User: The target is a putative DNA-binding transcriptional regulator from Kluyvera, possibly one domain of it: MSNSLKTAAYQVWGKKPIQHHHIIMDAILPFVKVIDCHKNKKLNLVYSGQDVCYFLFEGYGAFCRNSDGLMLSNIRAPHIAGLNNVILPYGEEYYIRPEKECVVMMASTDKVKDVIADNNLWQSLAIILAYQSYEFSGMINRLTGRSSYELICNQILALMDEPEDIRLSITPAQYIMNKTLLSRSYVMKILARLKSSQKNHH

The starting binder is a nanobody: EVQLVESGGGLVQAGGSLRLSCAASGSTFNGVLLRWYRQAPGKQRELVASIDQDGTTKYVDSVKGRFTISRDNAENTLYLQMNSLKPEDTAVYYCWDIWIRLRNPDYWGQGTQVTVSS

Backbone model:
């Protein structure tokens, strides 16, 4: 497949539906509450027992899994987190972690559903959810399509680029485990192998 | 079509004060989030102050205690009171409204020039 065909396929398939985000965001804007991103570093998609959506108008952040804090993807404005809950709630499985300089707003999922119904925005919802499904599939393929050895090597290189205070505050094994789903025993096995290989190399 | 009109800039001595105003033409100015930005020559536009629908304000550290953002919903106007002005406050000042930004992300008004002489 030529680079032109790959590029065209990516533009059609992986292109973020900016206009559909803006349509929903414009319709919900009278009903949102501004979130202080300096004060609120972790934004759960369930708040006081109620499903909520977060609207990232400017900036970037992370979409994370609650069970272990794994960053599943980077998010960048425009972005709507929790939009799937309009159709099928998933509970407390995920949260977002916006950067401090973001413009983030919140509305209850019930209000979002009412706004979509009242303005007949179901097509925009479907397009955004389809896009988010493709992003999630892409994340799974990247995490499961890499060898465990490759993942470990990439994280060793990433650790070497960290500031000295971080490098001195965390072991390589713990750093790798925080950034991957690999077991401690496997990580230690590979680290030992790399150390042995380096020592035996002439 | 909604336009933002900034005014109240001018030349002032260090230590002086200015009050900037921003009005929206062609519609009401009922933004959930309103902001002032500034752009000094050769620099990127930077956030100065914001005010939300609850009246909560935030400021960049360099202007805290000197600048006050406020809004008058009856007059459909956003203000920036600037006291104890310093030469580093010299810039073109712009207002910003989330509603206008969402609908026209490249839009900025003409701005109003503030020049602080030492």

Where is the site?

Reply: It spans the target's helical His22, Met25, Asp26 and Leu29, strand residues Phe57, Glu58, Val103 and Met105, and loop residues Val32, Lys33, Val34, Asp36 and Pro78. Numbering is sequential along each chain, without an antibody scheme. All structures and binding outcomes here are computed, not measured.

User: Tighter or looser binding after K58R with I98T?

Reply: Much looser, the predictions say. In the working design, CDR2's Lys58 forms a salt bridge with target Asp36, and CDR3's Ile98 packs against target Leu29, Phe57 and Met105. The mutant cannot be placed reliably. Polar threonine may suit that greasy patch poorly, but neither substitution is isolated.

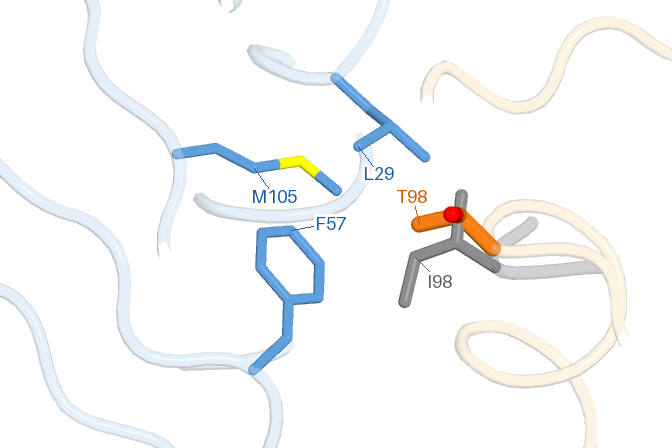
I98T beside target Leu29, Phe57 and Met105, with the old side chain gray, the new one orange and target residues blue. Dashes in these pictures mark polar contacts in a single prediction; some don't hold up in repeat predictions, and the text doesn't count them.

User: Is K58R with I98Y bad news for binding?

Reply: Yes, very bad news in the model, and the pose is uncertain. Arginine keeps the charge, while tyrosine may crowd the space isoleucine fills. Either could be responsible.

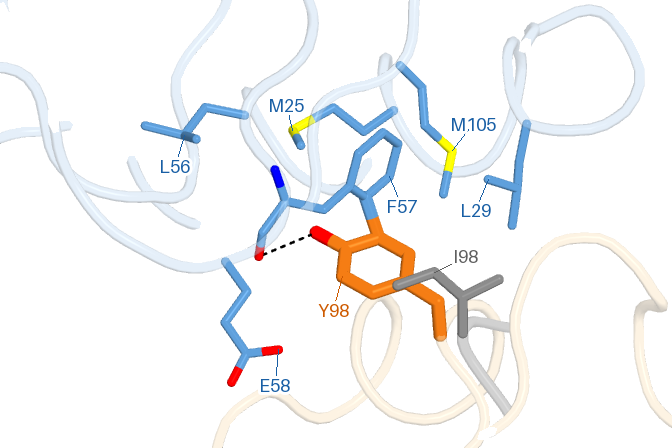
I98Y with nearby target residues, including Leu29, Phe57 and Met105.

User: Would I98F alone bind more weakly than the working design, or more strongly?

Reply: Far more weakly, by prediction. No dependable pose emerges although phenylalanine is hydrophobic, which suggests the patch lacks room for a ring here.

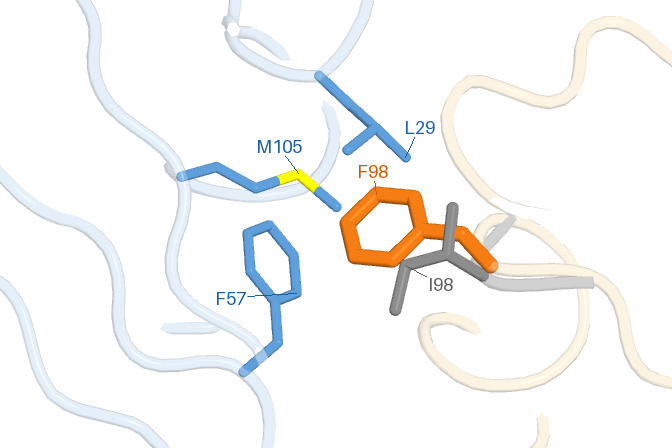
I98F laid onto the earlier design's pose, with target Leu29, Phe57 and Met105.

User: For binding, is V32F an upgrade or a downgrade?

Reply: A steep predicted downgrade. The binder's Val32, in CDR1, rests against target Leu29 and Met105. The mutant's placement is unclear, but excess bulk is again a plausible cause.

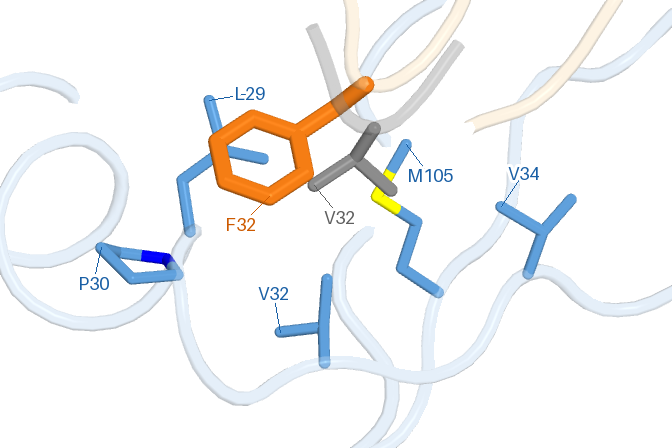
V32F with nearby target residues, including Leu29 and Met105.

User: How's binding affected by R35Q?

Reply: Negatively, in the model, with no trustworthy pose. CDR1's Arg35 only grazes target Glu58 and Val103, so direct contacts explain little. Its charge may help near the glutamate, or it may support the binder's loops.

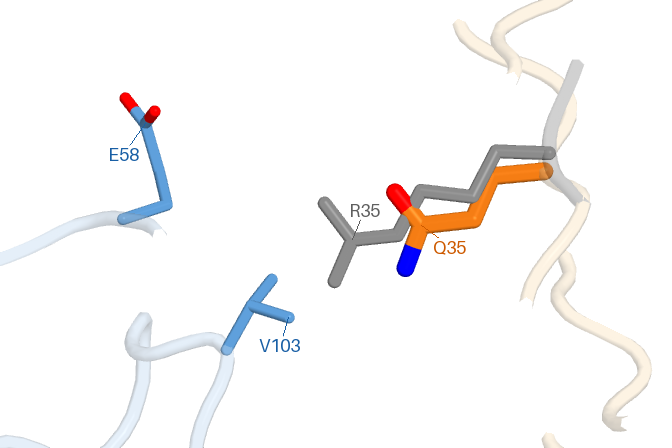
R35Q near target Glu58 and Val103.

User: Tighter or looser after L102S?

Reply: Neither, really, as predicted. CDR3's Leu102 packs against target His22, Met25, Asp26 and Phe57. Serine gives that up but hydrogen-bonds to His22 through its own backbone, perhaps compensating. The binder's Leu33 also loses target Met105. The working design keeps leucine.

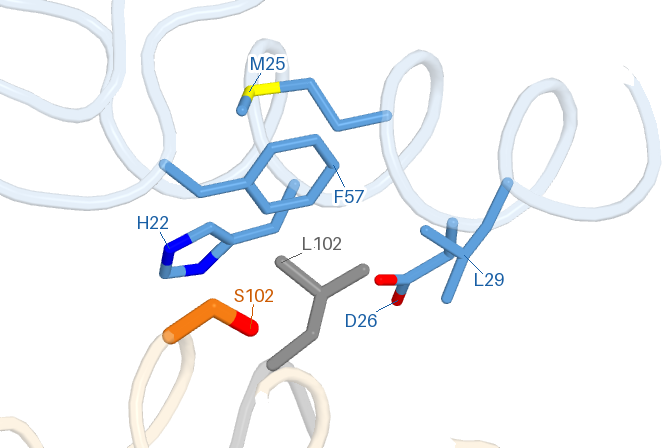
L102S with nearby target residues, including His22, Met25, Asp26 and Phe57.

User: Is R35I bad news?

Reply: Yes, it is predicted to bind far worse, without a settled pose. Like glutamine, isoleucine removes the charge near target Glu58, and its branched shape might also disturb the binder.

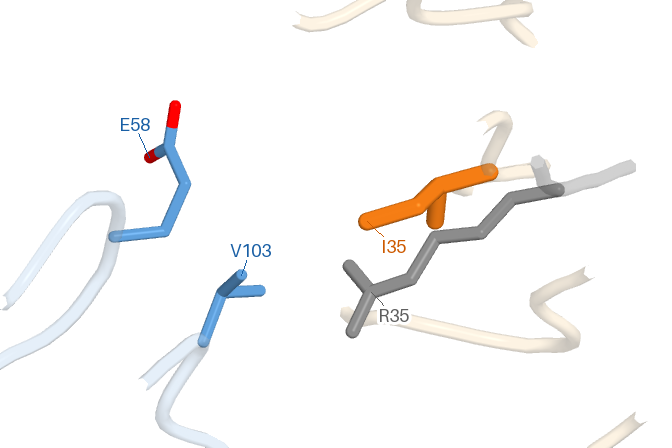
R35I near target Glu58 and Val103.

User: Would R35K with R103Y bind more weakly or more strongly?

Reply: Much more weakly, most likely, and the modelled pose is unreliable. Lysine keeps the charge at binder position 35, but tyrosine cannot replace the salt bridge from CDR3's Arg103 to target Asp26. The pairing leaves open whether lysine alone would do.

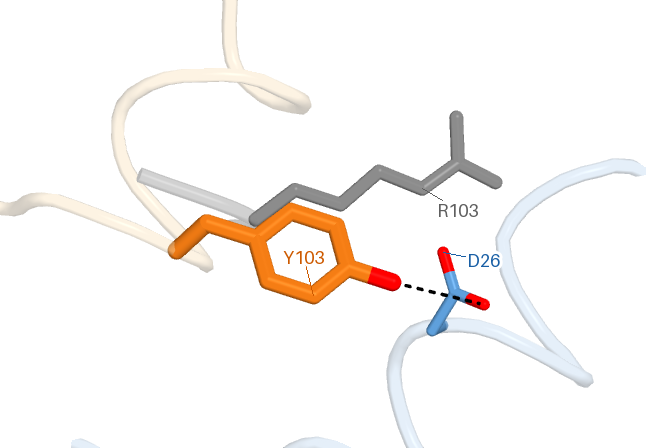
R103Y near target Asp26.

User: Is D52P an upgrade or a downgrade?

Reply: A major computed downgrade. CDR2's Asp52 lies against target Val34. The mutant finds no convincing position, possibly because proline constrains the backbone and distorts the loop.

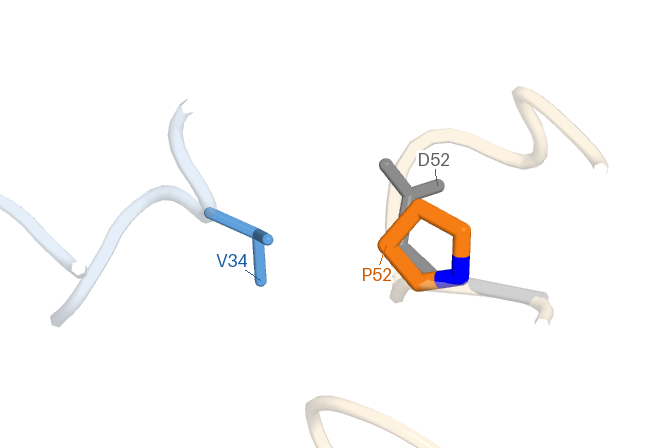
D52P near target Val34.

User: How's binding affected by I98S with R101S?

Reply: Negatively, by prediction, and the pose is in doubt. One serine removes most of the side chain facing the hydrophobic patch. The other removes the charge that pairs CDR3's Arg101 with target Glu58. Their shares cannot be separated.

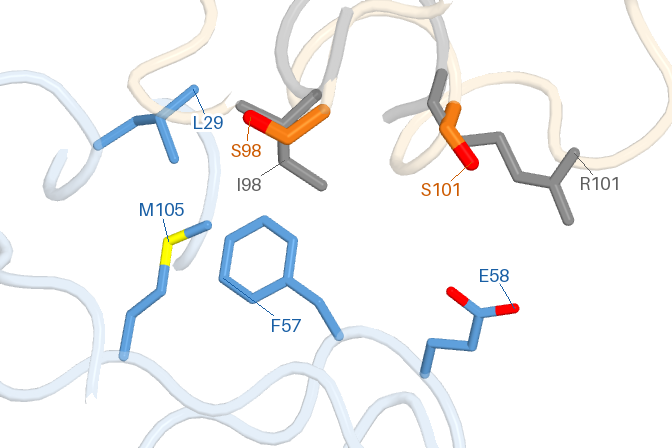
I98S and R101S with target Leu29, Phe57, Glu58 and Met105.

User: Tighter or looser after R103N?

Reply: Far looser in the model, which cannot place it with confidence. Asparagine is short and neutral, so this single substitution suggests that the salt bridge to target Asp26 matters.

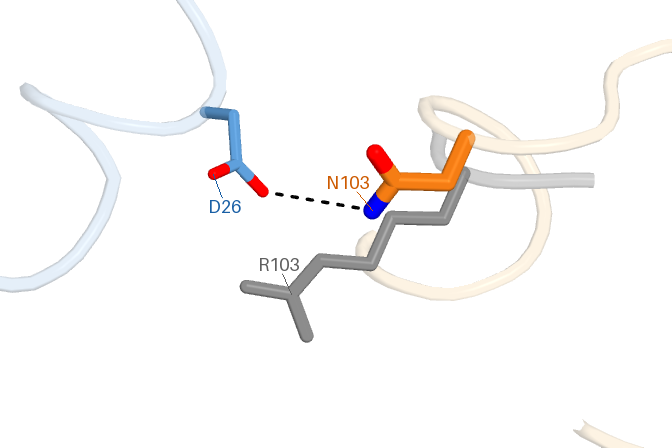
R103N near target Asp26.

User: Is D52V bad news?

Reply: Yes, predicted binding falls. Valine touches target Val34 just as aspartate does, so the contacts don't explain it. Given the proline result too, aspartate may help shape CDR2.

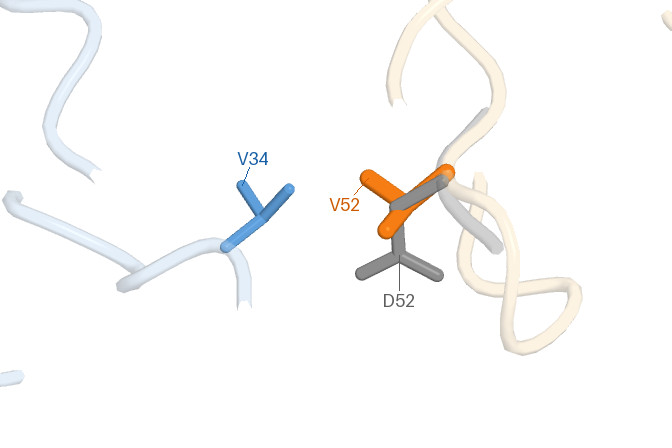
D52V near target Val34.

User: Would W99R bind more weakly or more strongly?

Reply: More strongly, the model indicates. CDR3's Trp99 packs against target Leu29. Arginine keeps that contact and adds a salt bridge to target Asp26 and a hydrogen bond to its backbone. A long chain with a charged tip seems to suit this border between greasy and acidic surface. This mutant becomes the working design.

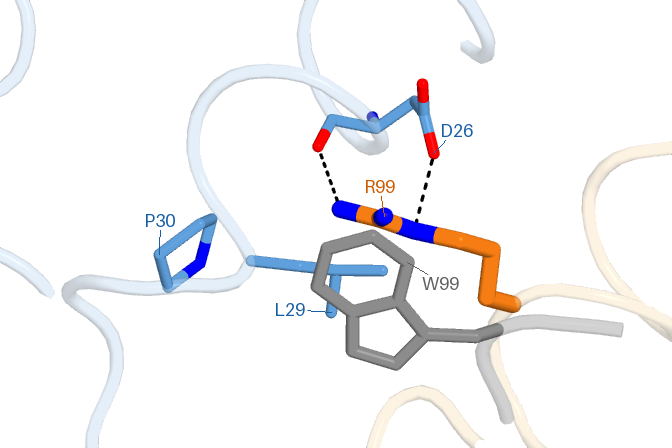
W99R with target Asp26, Leu29 and Pro30.

User: Is N30S with L102Y an upgrade or a downgrade?

Reply: A predicted upgrade. In CDR1, Asn30 packs against target Leu29, which serine only brushes. Tyr102 retains leucine's packing on target His22, Met25 and Phe57, and hydrogen-bonds to Asp26 and to the backbones of His22 and Asp26. The binder's Arg103 gains contact with His22, while Arg99 loses both bonds to Asp26. Tyrosine's mix of packing and polar bonding may help, but neither substitution is tested alone. Both join the working design.

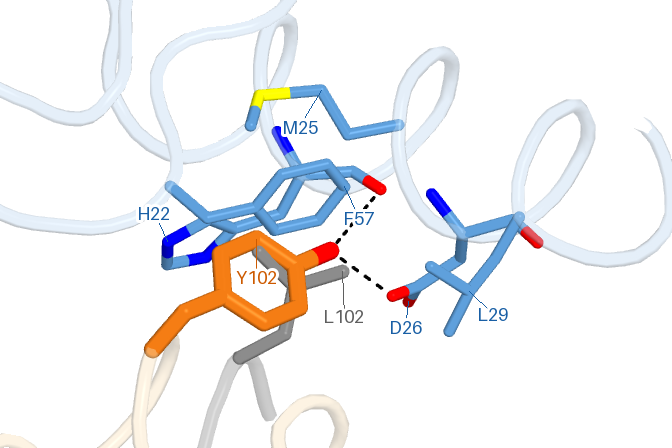
L102Y with nearby target residues, including His22, Met25, Asp26 and Phe57.

User: How's binding affected by L34M?

Reply: Negatively, according to the prediction. Neither side chain at this CDR1 position touches the target consistently, yet the binder's Val32 loses target Met105. Leu34 may help position the loop from within.

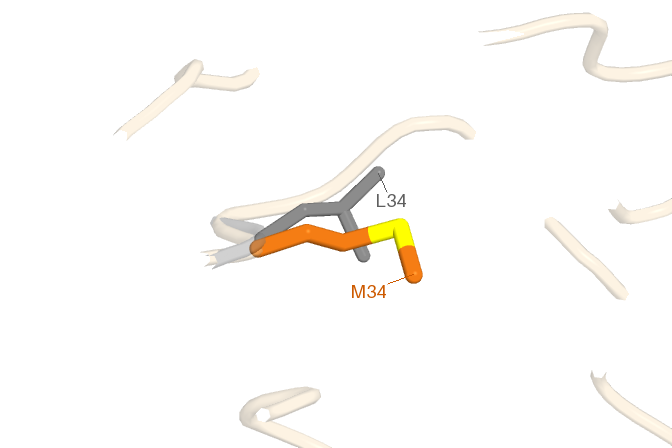
L34M, with no target residue close enough to be drawn.

User: Tighter or looser after I98V?

Reply: Tighter, in the model. Valine keeps isoleucine's contacts with target Leu29, Phe57 and Met105, dropping one with target Val103. The binder's Arg101 regains its salt bridge to target Glu58, which had lapsed in the working design. A slightly smaller, still hydrophobic side chain may let CDR3 settle better, consistent with the poor showing of aromatic and polar residues here. I98V is carried forward.

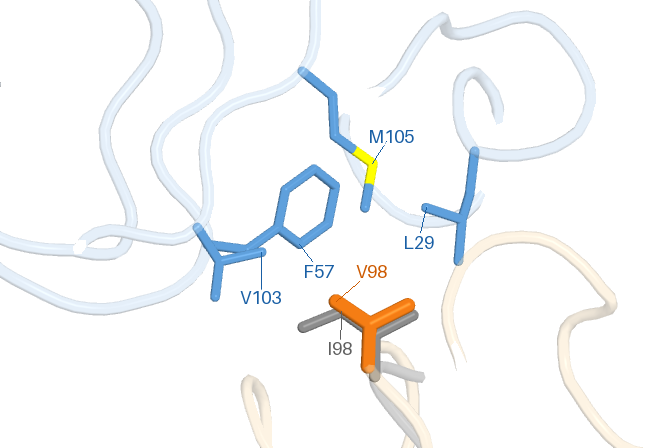
I98V with target Leu29, Phe57, Val103 and Met105.

User: Is L33F with R103G bad news?

Reply: Yes, predicted binding drops sharply. CDR1's Leu33 packs against target Val34 and Met105, and phenylalanine keeps both while adding target Val103. Glycine loses Arg103's salt bridge and packing with target Asp26 and scarcely reaches His22. That loss is the likelier cause, given R103N, though L33F is not isolated.

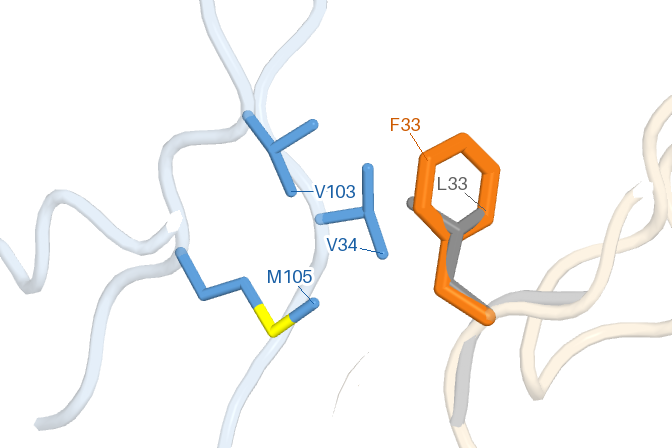
L33F with target Val34, Val103 and Met105.

User: Which design is best overall?

Reply: The one carrying N30S, I98V, W99R and L102Y, which has a confidently modelled interface and is predicted to bind far better than the start: EVQLVESGGGLVQAGGSLRLSCAASGSTFSGVLLRWYRQAPGKQRELVASIDQDGTTKYVDSVKGRFTISRDNAENTLYLQMNSLKPEDTAVYYCWDVRIRYRNPDYWGQGTQVTVSS

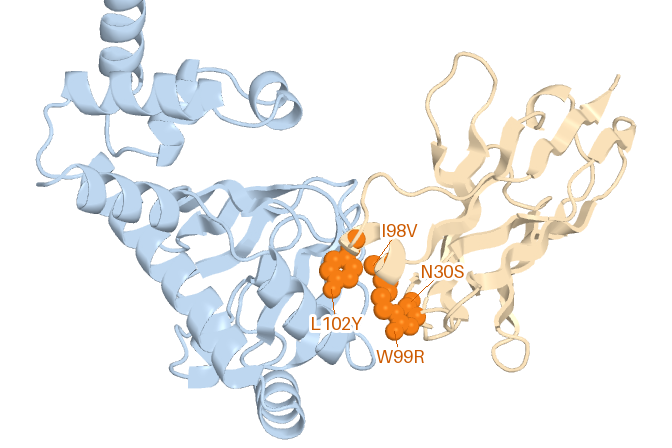
The final complex, with the target pale blue, the binder pale orange and side chains that differ from the start as orange spheres.

User: What does this target want from a binder?

Reply: The predictions favor compact hydrophobic side chains on the patch around target Leu29, Phe57 and Met105: valine at binder positions 32 and 98, with Leu33 alongside. At the acidic edges they favor positive charge, with binder Arg103, Arg101 and Lys58 pairing with target Asp26, Glu58 and Asp36. Of these, only Arg103 is tested alone.

Along the target's helix, they prefer arginine to tryptophan at binder position 99, although its bonds to Asp26 do not persist. Position 102 tolerates serine, but the best design has a tyrosine that both packs and hydrogen-bonds.

They argue against aromatic rings at binder positions 32 and 98, against removing Arg103's charge and, less certainly, against polar residues at 98. They also favor keeping the binder's Leu34, Arg35 and Asp52, which seem to matter more than their direct contacts suggest.